# Minibinder design review: phosphoribosylglycinamide formyltransferase

The target is phosphoribosylglycinamide formyltransferase from Bacteroidota.

Target sequence: MIEKNLIVFASGAGSNAQQIINYFRNKKDIKVALIVCNNPKAGVLEIAANEQIPVMLINKEKFLSDDFPDEMDTYHPALIVLAGFLWKIPERMVQKFTGKIVNLHPALLPAYGGKGMYGANVHNAVINAKEKESGITIHFVDEKYDHGQIILQARCSLDENETAETLGKKIHKLEHTYFPKAIEQILHDIYPE

Starting binder sequence: MSYYYTVEDYERILELLEEVFGVEFQDIVIHPYDGYFIVKFKDKNGKKRKFKIFADDFSMEEQ

Modelled complex:
């Protein structure tokens, strides 16, 4: 049995990282081998500690360095998963891991993507535009922000009095339901045996 | 006995590494175990170092 390693990148509380860990806990051939985090005060560190998963702490200089993609490769990642990670993936990283980097975005791309569109900023933009629906997009990562082959979108409707906070909770529920399942399907598609 | 860790344990490890080796938090890998951490980093000379840090008193052993 060949074990398939996930590397999870996160910048914040790590609720999606926790759900991914939970989903794969009883899957014999898939595990989260490393959490990479750019914030030494992020809540995802507590998750990693109590799940006994190694954490790599990075700053921007290390992240952009020429040797960083090779360092990631030493963990033998089957898939690199961006789960609330706020920095754009460098071209060398995308090139080294072509077809093996996936991101979760809390909107129905191509709408509400791009620089500055993360977290509550997305929810506020959707609410301010008076949209009737929103959702999540799971996609492969290429060299541009939020620009890559869409793998899956899941939708929710907005109530007339929807707020950024209540929308955020709806989006969070979609993320937890769909992201771990999508990761499993992507791995099956890449490694069919 | 299972240890429960918080962000403060990571902060303490980072403070210890900065105090003893003068390193910033970049390129530090912290692997938690029950009762201790294994920590890998590059020192200021670029040498890869590996330490066991005990959770109860944060004493260090190079590995």
């Amino acid at each position: 049995m060949i074990e398939k390693n996930l590397i999870v990148f996160a910048s914040g509380a790590g609720s999606n990282a926790q759900q991914i860990i939970n989903y794969f806990r009883n899957k014999k051939d898939i595990k989260v081998a490393l959490i990479v985090c750019n914030n030494p005060k992020a809540g995802v560190l507590e998750i990693a500690a109590n799940e006994q998963i190694p954490v790599m702490l990075i700053n921007k200089e290390k992240f952009l360095s020429d040797d960083f993609p090779d360092e990631m490769d030493t963990y033998h990642p089957a898939l690199i998963v961006l789960a609330g990670f706020l920095w754009k993936i460098p071209e060398r990283m995308v090139q080294k891991f072509t077809g093996k980097i996936v991101n979760l975005h809390p909107a129905l791309l191509p709408a509400y993507g791009g620089k500055g569109m993360y977290g509550a900023n997305v929810h506020n933009a959707v609410i301010n535009a008076k949209e009737k629906e929103s959702g999540i997009t799971i996609h492969f990562v290429d060299e541009k922000y939020d620009h890559g082959q869409i793998i899956l979108q899941a939708r929710c409707s907005l109530d007339e009095n929807e707020t950024a906070e209540t929308l955020g909770k709806k989006i969070h529920k979609l993320e937890h339901t769909y992201f771990p399942k999508a990761i499993e399907q992507i791995l099956h598609d890449i490694y069919p045996e | 006995m299972s240890y429960y860790y918080t962000v403060e344990d990571y902060e303490r490890i980072l403070e210890l590494l900065e105090e003893v080796f003068g390193v910033e938090f970049q390129d530090i890998v912290i692997h938690p175990y029950d009762g201790y951490f294994i920590v890998k980093f590059k020192d200021k000379n670029g040498k890869k170092r590996k330490f066991k840090i005990f959770a109860d008193d944060f004493s260090m052993e190079e590995q």

Every structure and binding effect described here is computed rather than measured.

## 1. Tyr5Val

Tyr5Val reduces predicted binding relative to the starting binder, the initial template. The binder's loop residue Tyr5 rests against target Ala49 and makes a backbone hydrogen bond to target Asn50. The mutant cannot be placed reliably, but short, branched valine may fill this site poorly.

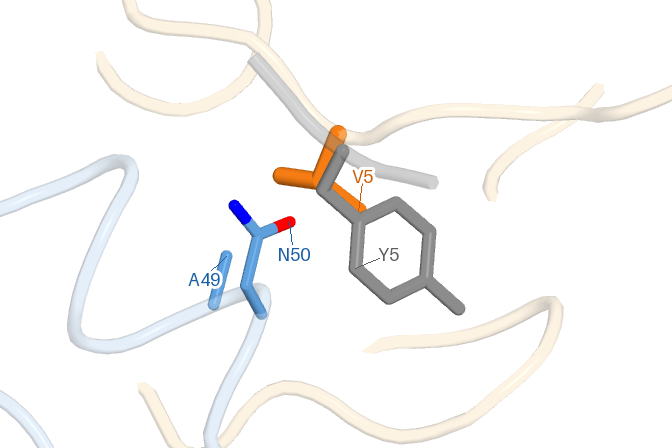
Tyr5Val, with the old side chain gray, the new one orange, and target Ala49 and Asn50 blue. Throughout, dashed lines are the polar contacts of just the one model drawn; only those that persist from model to model count as bonds in the text.

## 2. Tyr10Phe/Leu16Tyr/Val29Lys

With Tyr10Phe/Leu16Tyr/Val29Lys, predicted binding is essentially unchanged. In the binder's helix, Phe10 keeps tyrosine's contacts with target Leu45 and Ala49 but loses Val55, while position 16 makes no consistent contact either way. On the binder's first strand, Lys29 still meets target Met56 and adds a salt bridge to Glu71. These effects may be small or may cancel.

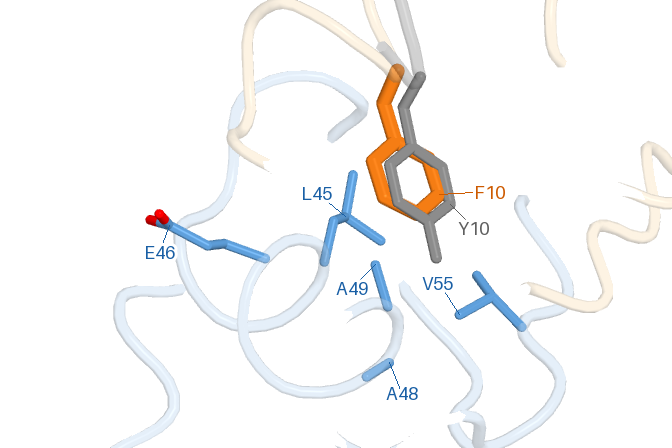
Tyr10Phe beside target Leu45, Ala49 and Val55.

## 3. Tyr3Val/Tyr10Lys/Glu11Lys

Predicted binding is greatly reduced by Tyr3Val/Tyr10Lys/Glu11Lys, and the mutant's placement is uncertain. In the template, Tyr3 and Glu11 only graze target Asn50 and Lys41, whereas Tyr10 covers target Leu45, Ala49 and Val55. A charge on that hydrophobic patch is a plausible cause, though it is not isolated.

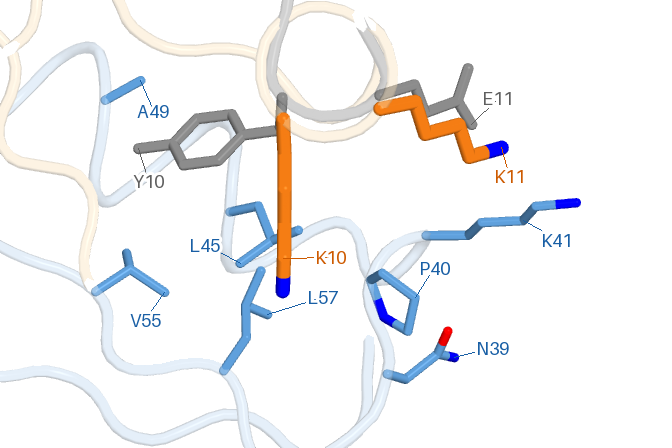
Tyr10Lys and Glu11Lys overlaid on the template's pose, near target Lys41, Leu45, Ala49 and Val55.

## 4. Tyr10Gln/Ile28Arg/Pro32Gln

Tyr10Gln/Ile28Arg/Pro32Gln sharply reduces predicted binding, leaving no dependable model of the complex. On the template's first strand, Ile28 pairs backbones with target Leu57, and Pro32 nestles against target Ala49, Gln52 and Ile53. Flexible polar side chains here and at binder position 10 probably suit this largely nonpolar surface poorly.

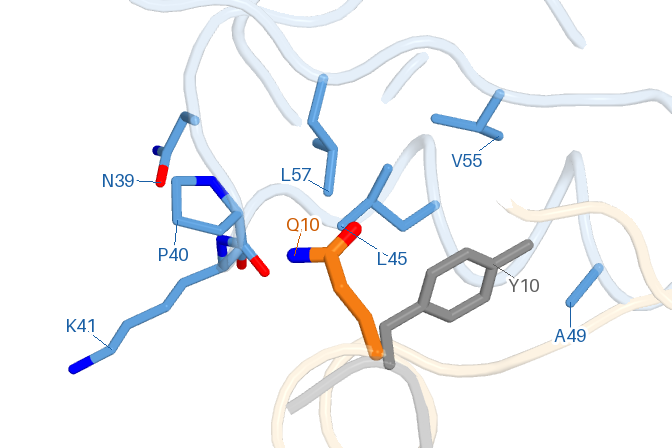
Tyr10Gln overlaid on the template's pose, near target Leu45, Ala49, Val55 and Leu57.

## 5. Tyr4His

Tyr4His leaves predicted binding about the same. In the binder's N-terminal loop, Tyr4 lies against target Glu46 and Asn50 and hydrogen-bonds to Glu46. Histidine touches and hydrogen-bonds to Asn50 alone, apparently an even trade.

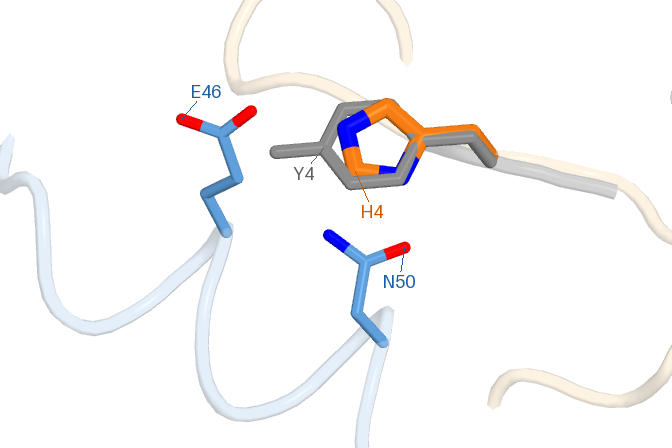
Tyr4His beside target Glu46 and Asn50.

## 6. Tyr10Phe

Predicted binding is improved by Tyr10Phe alone, and this mutant becomes the template. Both rings contact target Leu45, Ala49 and Val55, so the gain may come from removing a hydroxyl that is costly to bury. In mutant 2, the accompanying mutations presumably offset this benefit.

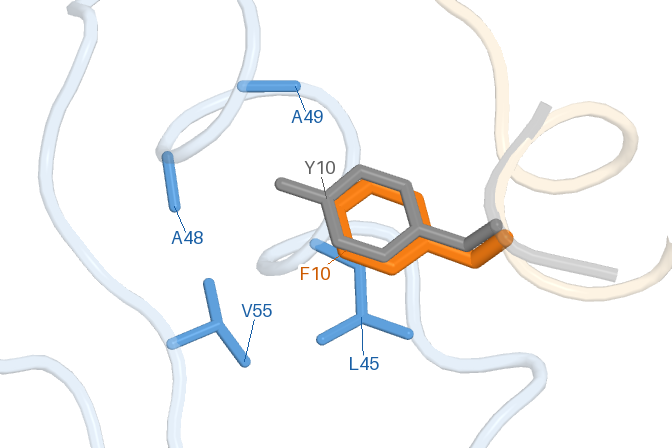
Tyr10Phe with target Leu45, Ala48, Ala49 and Val55.

## 7. Tyr5Arg/Ile30Met/Tyr33Gln

For Tyr5Arg/Ile30Met/Tyr33Gln, predicted binding is much reduced. Binder Arg5 loses tyrosine's contact with target Ala49 and its backbone bond to Asn50, and the neighbouring binder residues Tyr4 and Thr6 also lose packing. Binder Met30 keeps the backbone pairing with target Val55, and position 33 still only brushes target Gln52. The loosened loop may contribute, but no single mutation can be blamed.

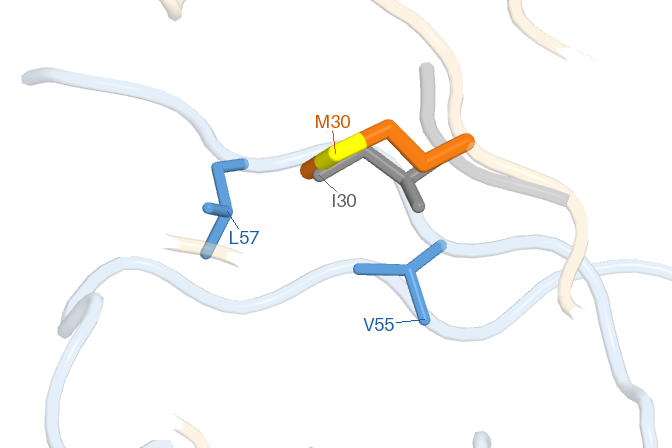
Ile30Met beside target Val55 and Leu57.

## 8. Tyr4Phe/Tyr5His/His31Arg

Tyr4Phe/Tyr5His/His31Arg greatly reduces predicted binding. The template's Tyr4 and Tyr5 cover Glu46, Ala49 and Asn50 on the target helix, while binder His31 leans on target Pro54. The mutant has no trustworthy bound arrangement, so which contact fails is unknown.

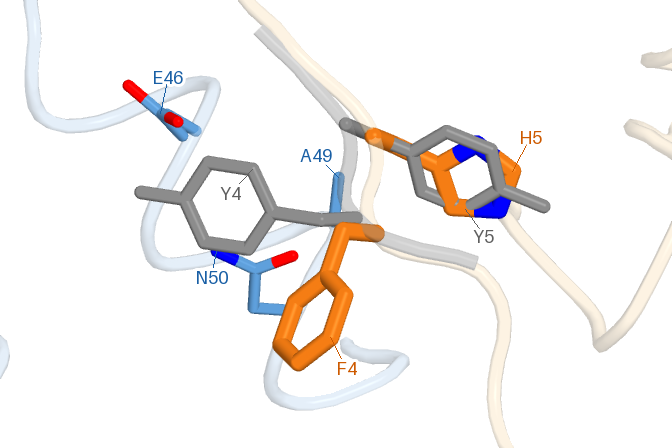
Tyr4Phe and Tyr5His near target Glu46, Ala49 and Asn50.

## 9. Phe10Val/Leu14Ala/Phe25Pro

Predicted binding is strongly reduced with Phe10Val/Leu14Ala/Phe25Pro, and no reliable complex emerges. The template's Phe10 fills the patch around target Leu45, its helix residue Leu14 meets target Leu57, and its loop residue Phe25 contacts target Pro40 and Leu57 through Asn59. Smaller side chains probably leave gaps, and proline may also disturb the loop's backbone bond to target Asn59.

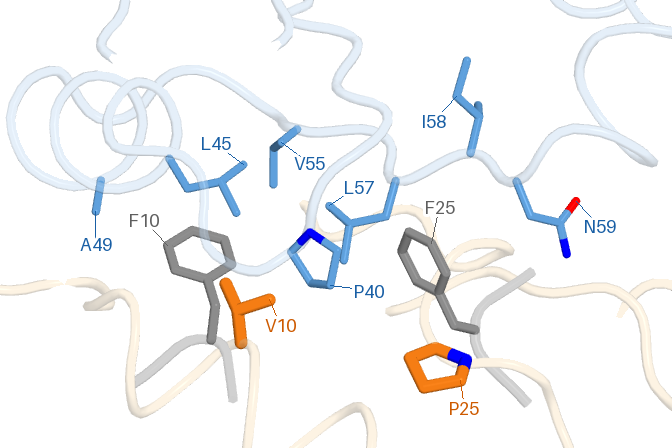
Phe25Pro and Phe10Val with target Pro40, Leu45, Val55, Leu57 and Asn59.

## 10. Tyr4Asn/Gln26His/Pro32Val

Tyr4Asn/Gln26His/Pro32Val brings a large reduction in predicted binding, with the binder's position unresolved. Template Gln26 only skims the target near Asn59. Losing the Tyr4 ring beside target Glu46, or the rigid Pro32 beside target Ala49, therefore seems a likelier cause.

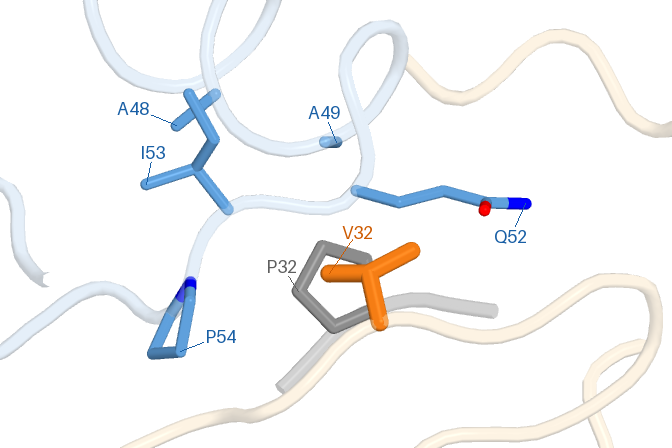
Pro32Val near target Ala49, Gln52, Ile53 and Pro54.

## 11. Asp27Ser

Asp27Ser greatly improves predicted binding and is carried forward. On the binder's first strand, Asp27 forms a salt bridge with target Lys62 but also lies close to the negative target Glu71. Serine keeps contact with Lys62, and binder Gln26 gains a backbone pairing with target Asn59. Relieving the repulsion and extending the pairing appear to outweigh the lost salt bridge.

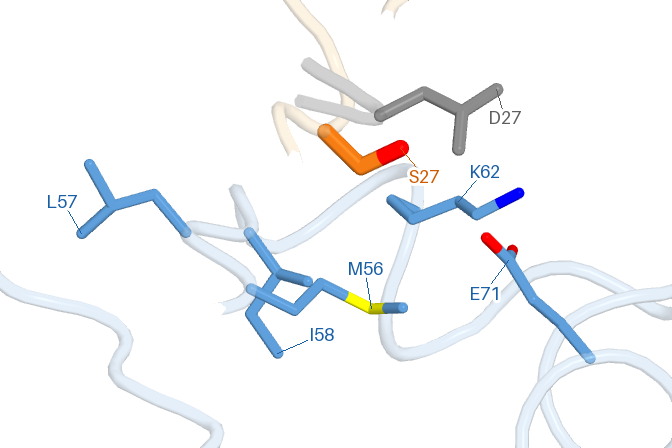
Asp27Ser with target Met56, Leu57, Lys62 and Glu71.

## 12. Tyr4His

On the new template, predicted binding is again effectively unchanged by Tyr4His. Histidine keeps the hydrogen bond to target Glu46 and the contact with Asn50, giving up only the packing against Glu46. Either polar ring seems adequate.

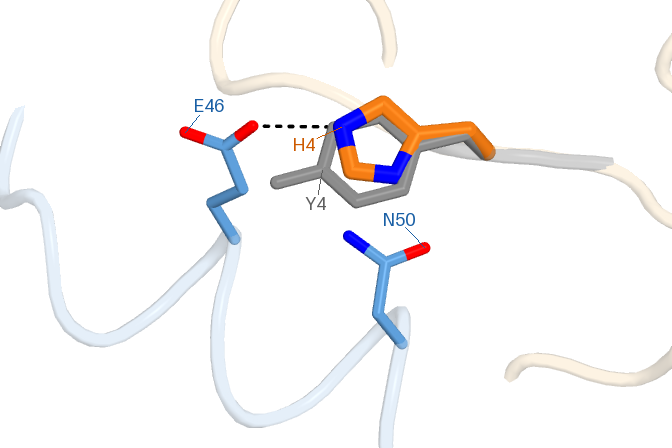
Tyr4His with target Glu46 and Asn50.

## 13. Tyr4His/Glu11Ile/Ile28Tyr

Tyr4His/Glu11Ile/Ile28Tyr reduces predicted binding. Binder His4 now hardly reaches target Glu46 and Asn50, and binder Thr6 loses Glu46. Binder Ile11 packs against target Lys41, which glutamate only grazed, and binder Tyr28 preserves the backbone bond to target Leu57. Since Tyr4His alone is tolerated, the cost probably lies in the other mutations or the combination.

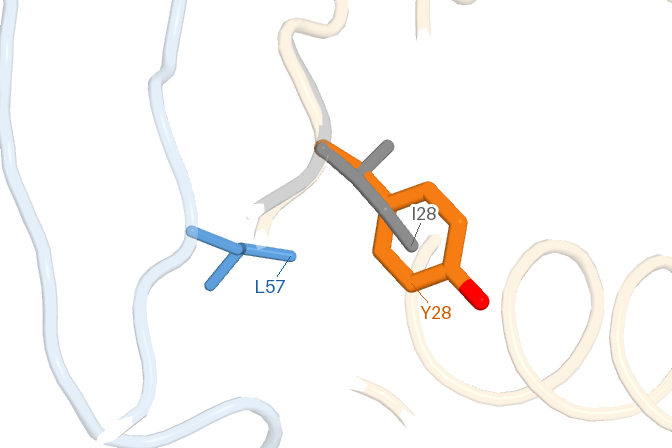
Ile28Tyr beside target Leu57.

## 14. Phe10Met/Phe25His/Gln26Asn

Predicted binding stays roughly level with Phe10Met/Phe25His/Gln26Asn. Binder Met10 holds target Leu45 and Ala49 but not Val55. Binder His25 trades a backbone bond to target Asn59 for packing against Pro40 and Leu57, while binder Asn26 loses the hydrogen bonds to target Asn59 and Glu61. New contacts from binder Val7 and Glu11 to target Glu46 and Lys41, respectively, may compensate.

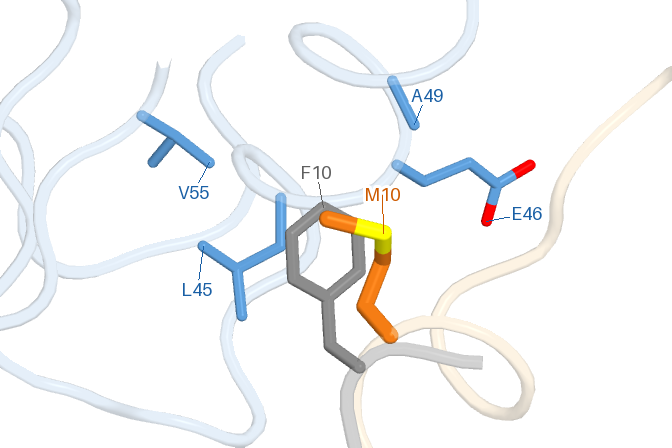
Phe10Met near target Leu45, Glu46, Ala49 and Val55.

## 15. Tyr33His

With Tyr33His, predicted binding is sharply reduced. Either residue, on the binder's first strand, makes only glancing contact with target Gln52, so local contacts do not explain the result. Binder Tyr4 loses its hold on target Glu46 and Asn50, which suggests an indirect effect on the N-terminal loop.

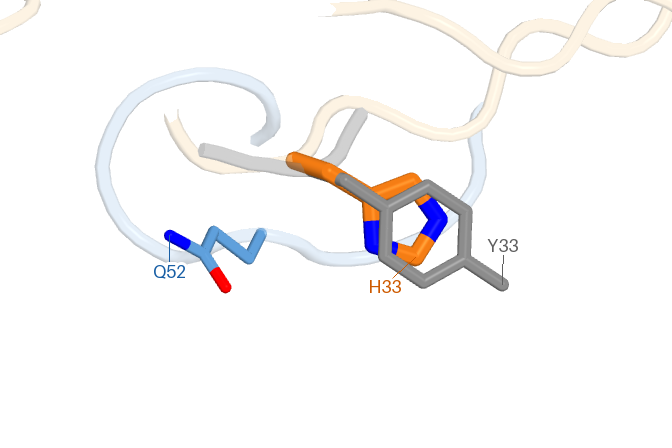
Tyr33His beside target Gln52.

## 16. Gln26Gly/Val29Tyr/Lys44Pro

Gln26Gly/Val29Tyr/Lys44Pro improves predicted binding and becomes the template. Where binder Val29 touched target Met56, tyrosine reaches target Leu34, Pro54 and Tyr75, and binder Ser27 takes over Met56. Binder Gly26 gives up target Glu61 but keeps its backbone pairing with Asn59, although binder Phe25 loses its own bond there. The binder's loop position 44 has no lasting target contact before or after. The broader aromatic packing may explain the gain, but no mutant isolates it.

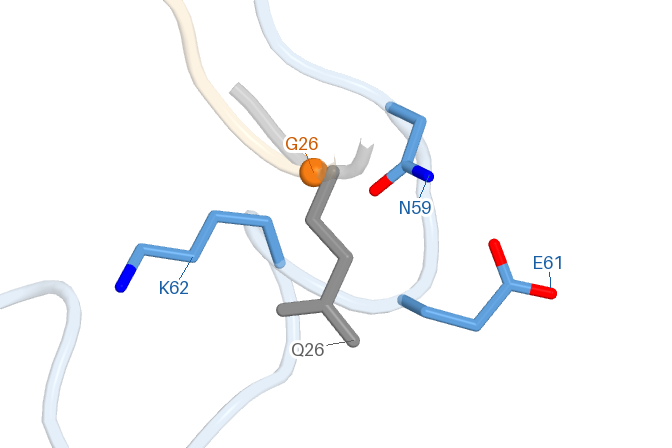
Gln26Gly with target Asn59, Glu61 and Lys62.

## 17. Tyr5Phe

Predicted binding is greatly reduced by Tyr5Phe. The ring still meets target Ala49, but the backbone bond to Asn50 disappears. Binder Tyr4 also loses its hydrogen bond to target Glu46, and binder Ser27 its contact with target Met56. Only a hydroxyl is removed, so that group may help position the loop.

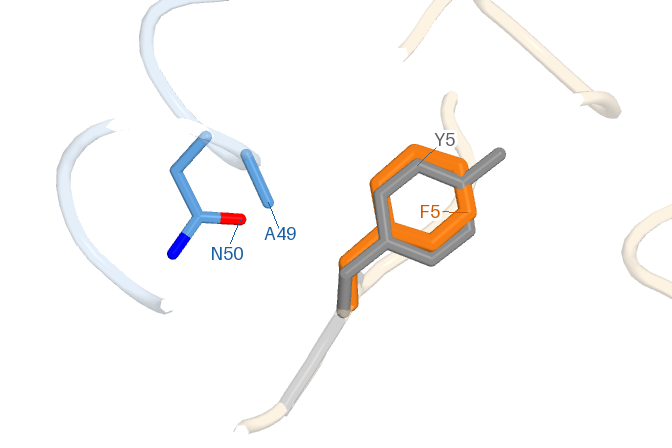
Tyr5Phe beside target Ala49 and Asn50.

## The resulting design and what the predictions favor

The best design is mutant 16, which carries Tyr10Phe/Gln26Gly/Asp27Ser/Val29Tyr/Lys44Pro. Its interface is confidently modelled, and its predicted binding is greatly improved over the start.

Final binder sequence: MSYYYTVEDFERILELLEEVFGVEFGSIYIHPYDGYFIVKFKDPNGKKRKFKIFADDFSMEEQ

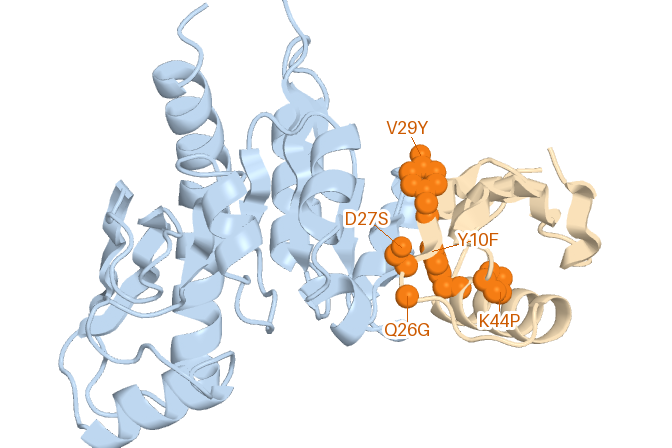
The final complex, with the target pale blue, the binder pale orange, and side chains that differ from the start as orange spheres.

The predictions favor a binder that pairs along the target's strand, with the backbones of binder positions 26, 28 and 30 bonding to target Asn59, Leu57 and Val55. Within that stretch, they prefer a small neutral residue to aspartate at position 27, near target Glu71. Tyrosine at binder position 29 looks useful, though its support comes only from a combined mutant.

The target's Leu45, Ala49 and Val55 patch favors a large nonpolar side chain at binder position 10. Phenylalanine outperforms tyrosine, methionine appears tolerable, and the combinations containing lysine, glutamine or valine all fare poorly. Binder Leu14 and Pro32 supply flanking nonpolar contacts and are safest retained.

Against target Glu46 and Asn50, binder position 4 accepts tyrosine or histidine. The predictions argue against replacing binder Tyr5, even with phenylalanine, and for keeping binder Tyr33 despite its slight direct contact.